# Lecture Notes: Building a Two-Helix Minibinder Against an HHE-Domain Protein

The target is a hemerythrin HHE cation binding domain-containing protein from *Rhodothalassium salexigens*; the sequence used may be only one domain of it. The binder is a minibinder of 66 residues. All structures and outcomes here are computed: nobody has tested any of these effects at the bench, and each is a model's prediction.

Target sequence: MTGTDQRTDNVIPGPGRLPTRGDVARSMDETVQALLAGLETVVDCADAARRLTPVEDRDERLDRFCAAIAEMAQPTLAALAERFDTVCREARLDPRRERAIILPRAEMVIAYFKELAILHGAAFDRDLAAPGPLQSEALSRLDLLLHTQVDHLLEGR

Starting design: MPSRAEKIRRVSEEFDKEFNRLNRELRELLDEARKGLTPELFDKMIDTLEKMAAILRRREERIKSL

Here is the predicted structure of the unmutated complex.
């Protein structure tokens, strides 16, 4: 990660230089990239499941599969929000006033998990492109996460 | 005393190690699944995903407790 974790990445040139809103936005882009890269194998598994031969008790197994992926969405958004809080404080910015920076990044993460849920639905229902009941519930849960998780973490200041 | 940012970094490094180990295990299972998915193999993939989700949740809980 190229944000604040490296020994030199928090070194600000000379006195009086603070990270800008642009620096914060770039750090958030890097954070999204790192979080989603950590989930790359999950994406590959979802794609493989879509193309693989059906197995016994497939409905129950697919339900557990989708639930496990959906359970990753909230902690991922929490990690993004915690990073946002940290970089805002380093820049002496109020995260509540800088929501325009985090919201597009949170939406990228949500869209990522929505695509995973849809991909699993297609594997289950070979003749349909639309989500099935379990995928629709997971998508609704992910939609709710955008408003509740980010607002909650920012209000806890 | 470590700052909150330093505490978060240390917690994250600890959980990243375990998450990355599970991610490698999942990659190996995927490679086998491409040769032919069985119910047993699919169960192992699901178990690994559930462990990965649990790691992320435990990280979130640890961060909240700082």
């Amino acid at each position: 990660m190229t944000g604040t974790d490296q020994r030199t990445d928090n070194v600000i040139p000379g006195p009086g230089r603070l990270p800008t809103r642009g620096d914060v936005a770039r750090s958030m882009d890097e954070t999204v990239q790192a979080l989603l890269a950590g989930l790359e194998t999950v994406v590959d598994c979802a794609d493989a499941a879509r193309r693989l031969t059906p197995v016994e008790d497939r409905d129950e197994r697919l339900d557990r599969f989708c639930a496990a992926i959906a359970e990753m969405a909230q902690p991922t958004l929490a990690a993004l929000a915690e990073r946002f809080d940290t970089v805002c404080r380093e820049a002496r910015l109020d995260p509540r006033r800088e929501r325009a920076i985090i919201l597009p990044r949170a939406e990228m993460v949500i869209a990522y998990f929505k695509e995973l849920a849809i991909l699993h639905g297609a594997a289950f229902d070979r003749d349909l492109a639309a989500p099935g009941p379990l995928q629709s519930e997971a998508l609704s849960r992910l939609d709710l996460l955008l408003h509740t998780q980010v607002d909650h973490l920012l209000e806890g200041r | 005393m470590p700052s909150r940012a330093e505490k978060i970094r240390r917690v994250s490094e600890e959980f990243d190690k375990e998450f990355n180990r599970l991610n490698r295990e999942l990659r190996e299972l995927l490679d086998e699944a491409r040769k032919g998915l069985t119910p047993e193999l699919f169960d192992k993939m699901i178990d690994t995903l559930e462990k990965m989700a649990a790691i992320l949740r435990r990280r979130e809980e640890r961060i909240k407790s700082l």

Two binder helices, joined by a loop, lie against a largely helical surface of the target. On helix 1, L26 and L30 sit on the target's T41, V42, D44 and C45. N23 hydrogen-bonds to T41, while R27 hydrogen-bonds to T41 and forms a salt bridge with D44. R4, near the start of the helix, pairs with the target's E82. In the loop, L37 rests on the target's L52.

Helix 2 mixes greasy and charged contacts. F42 and I46 cover the target's R61 and F65, and L49, A53 and L56 gather around its M72. Around them, the acids D43, D47 and E50 form salt bridges with the target's R61 and R64. Further along, E60 touches A78 and I63 touches E82.

Each design below changes one or two residues of the working design, meaning the best one so far.

## 1. F42V and A53F

In our computational screen, F42V and A53F together are predicted to weaken binding by a wide margin. The working design stays as it is. F42 lies on the target's R61 and F65, and A53 on its M72. The model cannot place the double mutant reliably, so there are no new contacts to read. Valine is much smaller than phenylalanine and phenylalanine much larger than alanine, so either size change may disturb the packing; the pair cannot say which matters more.

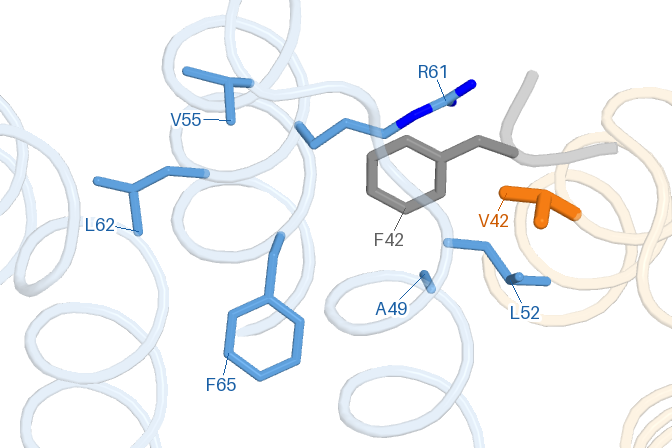
Close-up of F42V, with the old side chain in gray, the new one in orange and target residues, including R61, L62 and F65, in blue. Each close-up shows one of several predicted models, with close polar atoms joined by dashes; only those that persist from model to model count as bonds in the text.

## 2. E60M

Under E60M, predicted affinity for the target goes up. The mutation is carried forward, and M60 joins the working design. E60, on helix 2, touches only the target's A78. M60 keeps that contact and adds Q74 and P75. A likely reason is that methionine's long, uncharged side chain suits the nonpolar P75 and A78 better than a charged one does.

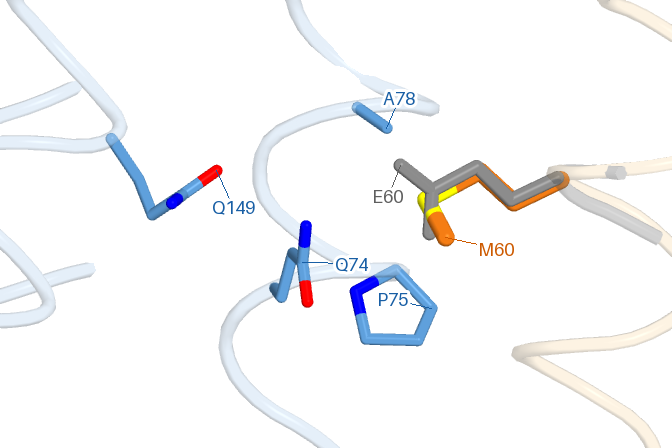
Close-up of E60M, with target residues Q74, P75 and A78.

## 3. I8V and L49S

What I8V and L49S together do to binding is strengthen it, according to the model. Both are carried forward. On helix 1, I8 makes only marginal contact with the target's E82 and T86, whereas V8 sits against E82. On helix 2, L49 covers the target's V42, F65 and M72; S49 keeps V42 and F65 but gives up M72. Elsewhere, the binder's F19 now reaches the target's G38 and M72, and F42 reaches its L62. Perhaps the smaller serine leaves room for neighbors to settle closer, but the pair does not show which mutation brings the gain.

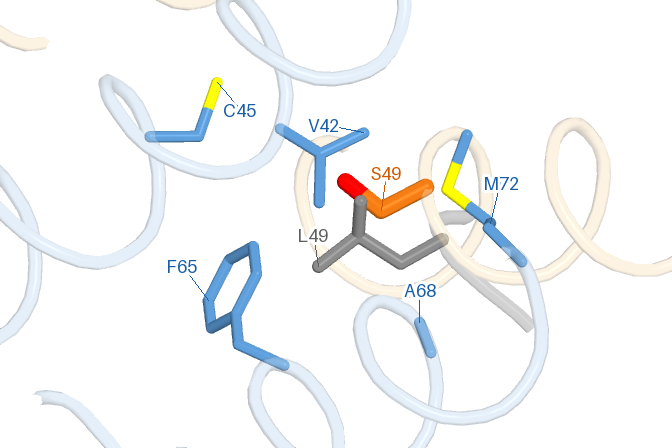
Close-up of L49S, with target residues V42, F65 and M72.

## 4. R57Q

In our computational screen, R57Q is predicted to leave binding about unchanged. It is not adopted. R57, on helix 2, only grazes the target's E71 and P75. The side chain of Q57 hydrogen-bonds to the backbone of E71, and the residue packs against P75. The new contacts look favorable, yet they bring no predicted gain; losing arginine's positive charge close to the acidic E71 may offset them.

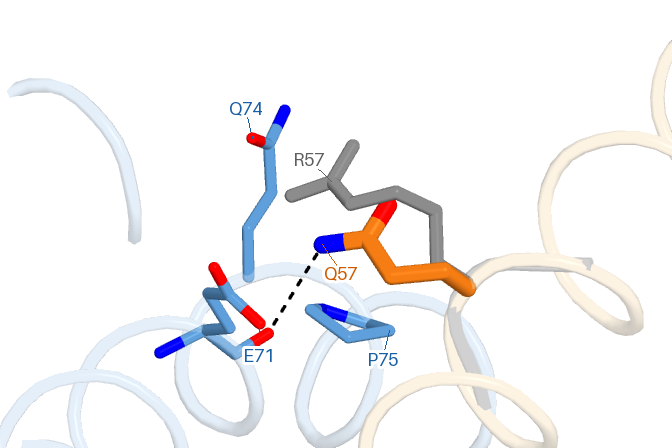
Close-up of R57Q, with target residues E71, Q74 and P75.

## 5. L56I

Under L56I, predicted affinity goes down sharply. The working design keeps L56. This helix 2 residue lies on the target's M72 and P75. With isoleucine there, the model finds no pose it trusts, so the contacts cannot explain the loss. The two side chains are equally greasy and equal in size, which leaves their different branching as the likeliest cause.

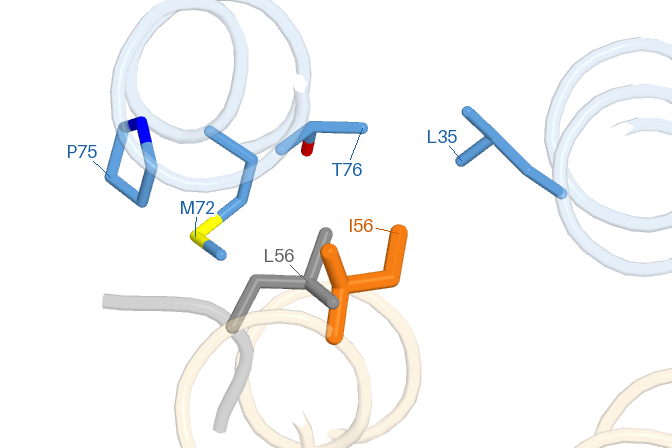
Close-up of L56I, with target residues L35, M72, P75 and T76.

## 6. F19V and D43W

What F19V and D43W together do to predicted binding is weaken it badly. Neither is kept. F19, on helix 1, covers the target's G38 and M72; D43, on helix 2, forms a salt bridge with its R61. The predicted pose of the double mutant is too uncertain to show what replaces them. Valine offers less surface than phenylalanine, and tryptophan has no negative charge to offer R61, so both changes are plausible culprits.

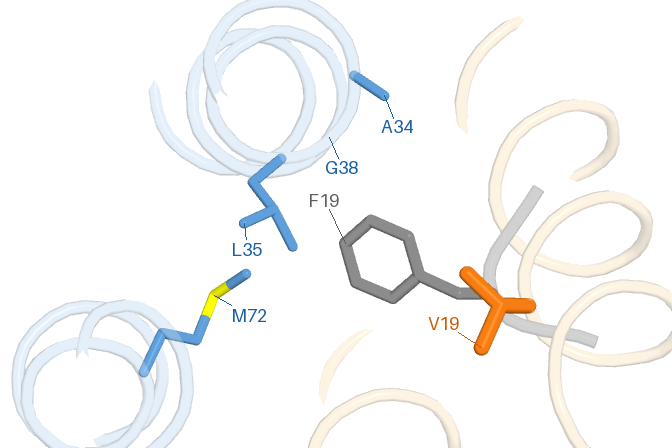
Close-up of F19V, the variant laid onto the earlier design's pose, with target residues G38 and M72.

## 7. I63W

In our computational screen, I63W is predicted to leave binding about unchanged. The working design keeps I63. Near the end of helix 2, I63 touches the target's E82. W63 spreads over A81, E82, D85, L153 and R157, and its backbone hydrogen-bonds to R157. Meanwhile, the binder's A53 loses its contact with the target's A68. The broader contact earns no predicted gain, and the contacts alone do not fully explain why.

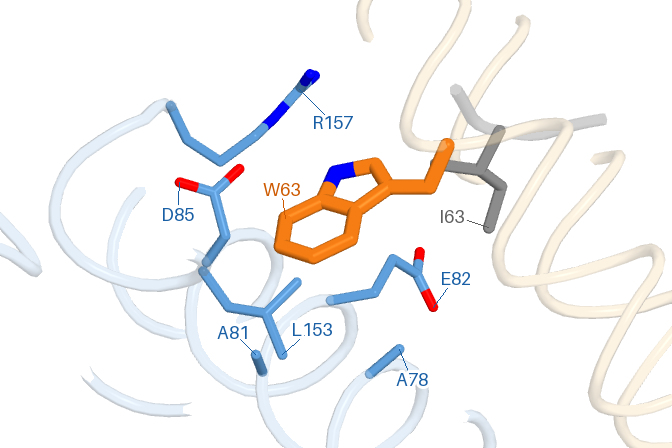
Close-up of I63W, with target residues E82, D85, L153 and R157.

## 8. L26F

Under L26F, predicted affinity falls by a large margin. L26 stays. This helix 1 residue sits against the target's T41, V42 and C45. With phenylalanine, the model gives no dependable pose, so the new contacts are unknown. The ring is bulkier than leucine's side chain, and there may not be room for it here.

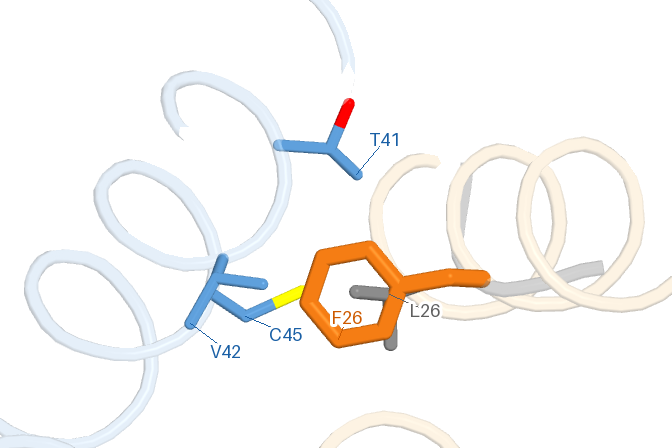
Close-up of L26F, the variant laid onto the earlier design's pose, with target residues T41, V42 and C45.

## 9. R27N and E50D

What R27N and E50D together do to binding is weaken it greatly, the model predicts. Neither is carried forward. In the working design, R27 on helix 1 packs against the target's T41 and hydrogen-bonds to it, while E50 on helix 2 forms a salt bridge with the target's R64. No reliable pose emerges for the double mutant. Both replacements are shorter, and aspartate keeps the charge of glutamate, so reduced reach is a reasonable guess for either position.

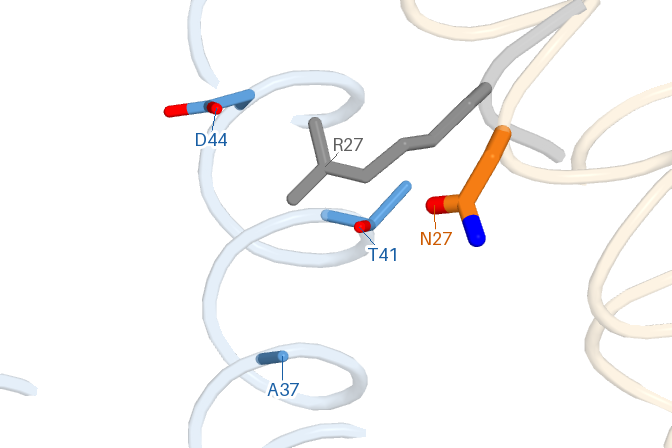
Close-up of R27N, the variant laid onto the earlier design's pose, with target residues A37, T41 and D44.

## 10. F19E and I63F

In our computational screen, F19E and I63F together are predicted to weaken binding severely. The working design is unchanged. F19 covers the target's G38 and M72, but E19 holds no lasting contact with the target. F63 still sits on E82, as I63 does. Elsewhere, the binder's M52 trades the target's G38 for M72, A53 loses A68, and R4 comes near the like-charged R89. A charged side chain is a poor substitute for an aromatic one beside M72, which may account for much of the loss, though the pair leaves the shares unsettled.

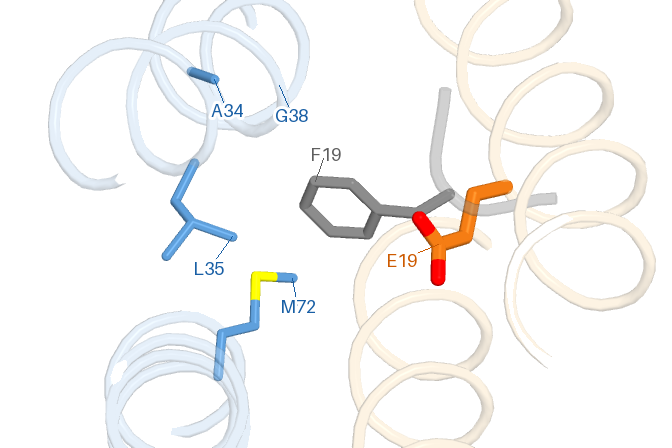
Close-up of F19E, with target residues A34, L35, G38 and M72.

## 11. N23M and M60S

Under N23M and M60S, predicted affinity drops steeply. Both N23 and M60 remain. On helix 1, N23 hydrogen-bonds to the target's T41; M23 instead packs on A37, G38 and T41. On helix 2, M60 lies on the target's P75 and A78, while S60 only brushes A78. R27 also loses its packing on T41. One position swaps a polar contact for greasy ones and the other loses nonpolar surface, so the drop may come from either or both.

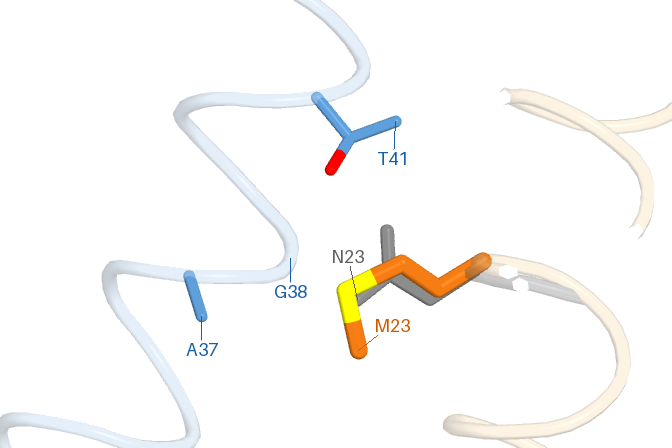
Close-up of N23M, with target residues A37, G38 and T41.

## 12. L37Y and I46F

What L37Y and I46F together do to predicted binding is weaken it by a large margin. Neither is adopted. In the loop, Y37 keeps L37's contact with the target's L52 and adds P54. On helix 2, F46 keeps R64 and F65 but loses R61, and the binder's F42 loses the target's L62. Both new side chains are larger than the old ones, and the added bulk may shift neighbors. Still, the modest contact changes do not fully explain so large a loss.

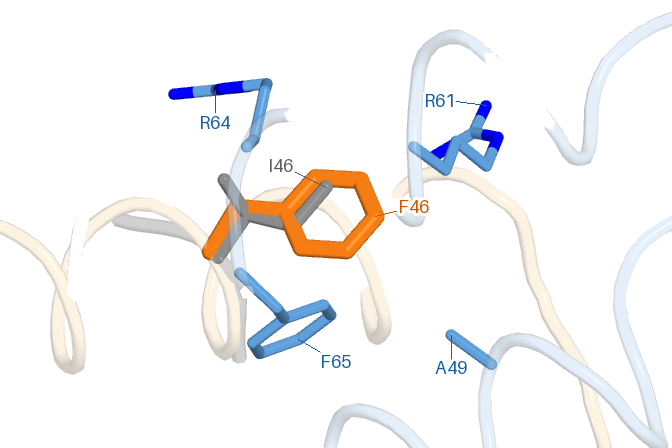
Close-up of I46F, with target residues R61, R64 and F65.

## 13. L30I and R57Y

In our computational screen, L30I and R57Y together are predicted to weaken binding heavily. The working design keeps L30 and R57. L30, on helix 1, packs against the target's D44 and C45; R57, on helix 2, has only slight contact with E71 and P75. The model does not settle on a pose for the double mutant, so nothing shows which change does the harm. L30 has the more substantial contacts to lose, which makes it the more likely source, but only tentatively.

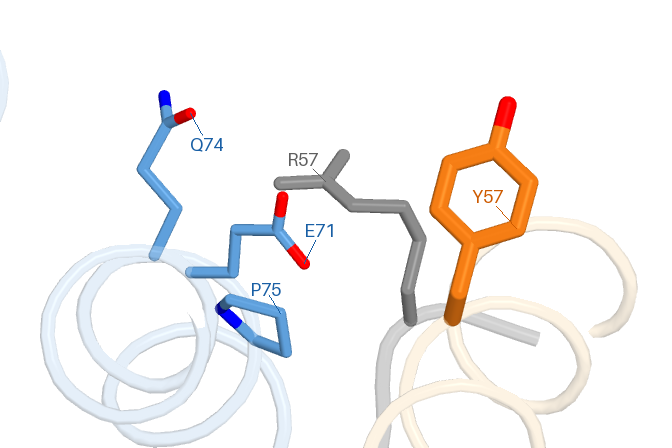
Close-up of R57Y, the variant laid onto the earlier design's pose, with target residues E71, Q74 and P75.

## 14. L37M and D47F

Under L37M and D47F, affinity is predicted to go down by a wide margin. Neither mutation is kept. M37, in the loop, holds the target's L52 and adds A49. On helix 2, D47 forms a salt bridge with the target's R64, whereas F47 has no stable contact there. The binder's S49, M52 and R59 also lose contacts, with V42, G38 and A79 respectively. Phenylalanine cannot replace the charge that pairs with R64, a likely part of the loss, although L37M is not cleared.

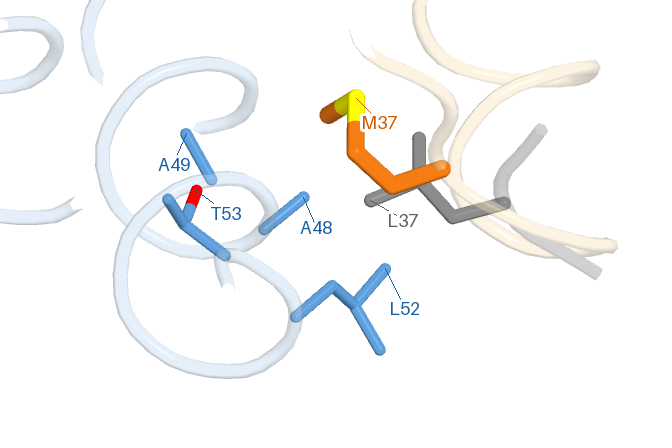
Close-up of L37M, with target residues A49 and L52.

## 15. F19E

What F19E alone does to binding is weaken it severely, in the model's estimate. F19 stays. Design 10 pairs this mutation with I63F; here it stands by itself, and the predicted loss is again large. The aromatic side chain on the target's G38 and M72 is gone, and the model offers no trustworthy pose for what follows. Putting a negative charge where a greasy ring sits is the probable problem.

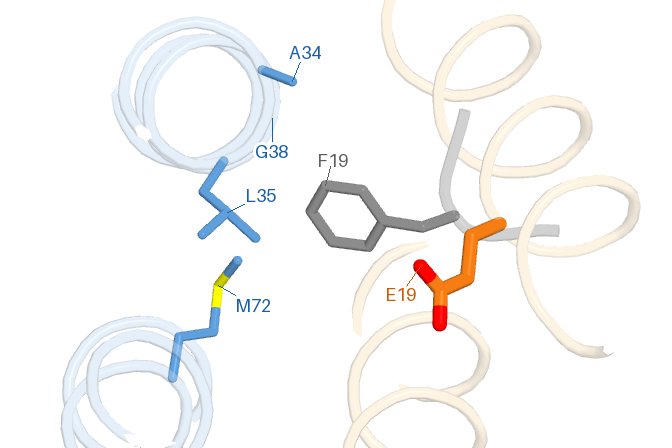
Close-up of F19E, the variant laid onto the earlier design's pose, with target residues G38 and M72.

## 16. M60E

In our computational screen, M60E is predicted to weaken binding by a large margin. M60 stays. This mutation restores the starting residue, now in the company of V8 and S49. E60 hydrogen-bonds to the target's Q74 and still touches A78, but the contact with P75 is gone. The hydrogen bond apparently does not make up for the lost nonpolar packing, in keeping with design 2.

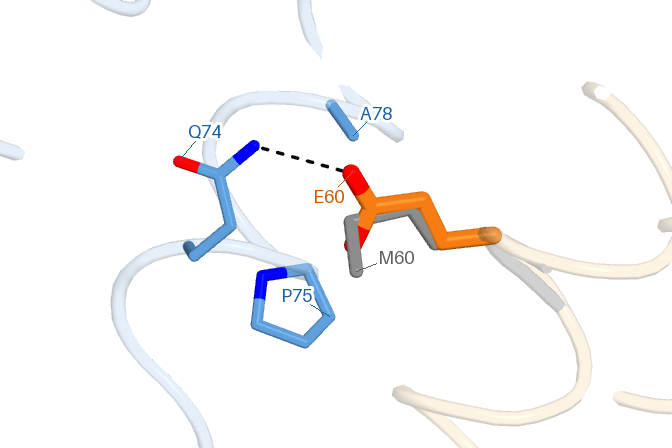
Close-up of M60E, with target residues Q74, P75 and A78.

## 17. R34Y and M60V

Under R34Y and M60V, predicted affinity goes down, a clear loss though not an extreme one. The working design keeps R34 and M60. On helix 1, R34 is only loosely near the target's D44, while Y34 packs on A48 and L52. On helix 2, V60 still lies on P75 and A78, but the binder's L56 loses its contact with P75. Valine is shorter than methionine and may fill the space less well; the pair cannot separate that from the effect of Y34.

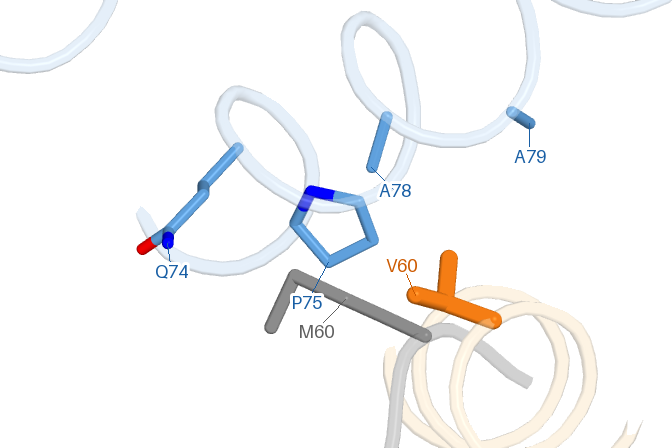
Close-up of M60V, with target residues P75 and A78.

## 18. F42M and M52F

What F42M and M52F together do to predicted binding is weaken it greatly. Neither is adopted. In the working design, F42 covers the target's A49, R61, L62 and F65; M42 keeps only A49. F52 holds M52's contacts with G38 and V42 and adds M72, while F19 loses M72. Losing the aromatic ring at position 42 fits the result, but the bulkier residue at 52 may contribute.

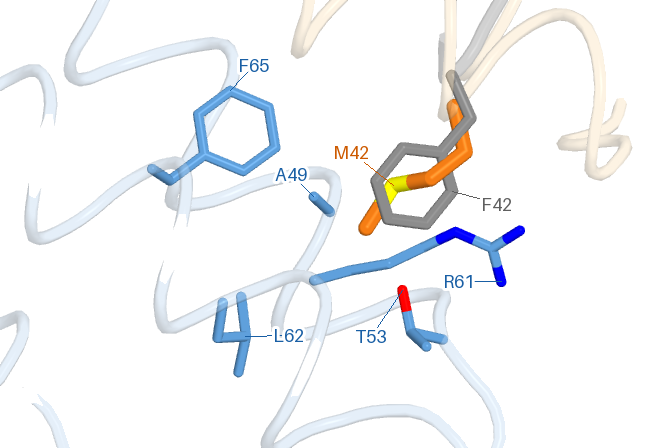
Close-up of F42M, with target residues A49, R61, L62 and F65.

## The final design

The best design is the one reached at design 3: the starting sequence with I8V, L49S and E60M. It is predicted to bind better than the start.

Final design: MPSRAEKVRRVSEEFDKEFNRLNRELRELLDEARKGLTPELFDKMIDTSEKMAAILRRRMERIKSL

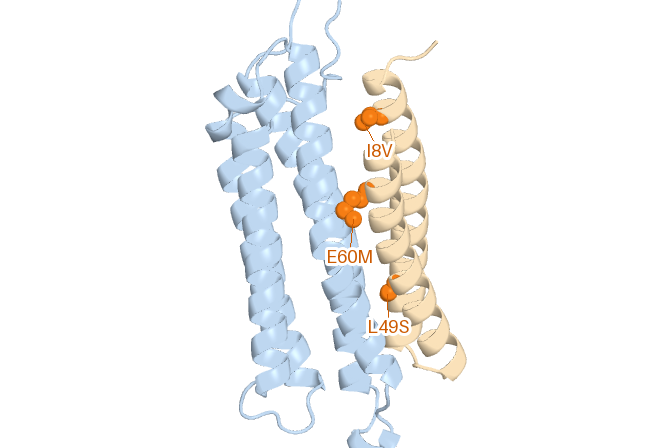
The whole final complex, target in pale blue and binder in pale orange, with the side chains that differ from the start (V8, S49 and M60) as orange spheres.

## What this target wants from a binder

The predictions favor a greasy core flanked by charge pairs. At position 19, they favor an aromatic side chain over the target's G38 and M72: glutamate alone is predicted to be very costly, and valine fares badly in a pair. Phenylalanine also looks right at 42, against R61, L62 and F65, though valine and methionine were tried there only alongside other mutations.

Leucine is favored at 26 and 56, where phenylalanine and isoleucine, respectively, are each predicted to be harmful alone. Leucine at 30 and 37 and isoleucine at 46 also seem worth keeping, with less certainty, since their replacements came in pairs. At 60, a long, uncharged side chain suits P75 and A78. Glutamate there is clearly disfavored, while serine and valine appear only in losing pairs.

Around this core, the predictions favor keeping acids at 43, 47 and 50 to face the target's R61 and R64, and N23 and R27 to hydrogen-bond with T41. This evidence, too, comes from paired mutations. Serine at 49 is acceptable alongside V8, so not every buried position needs a large side chain.

Positions 57 and 63 look more forgiving: R57Q and I63W each add contacts without a predicted gain. The main things to avoid are charge in the greasy core, lost charge opposite the arginines, and the assumption that more contact means tighter binding.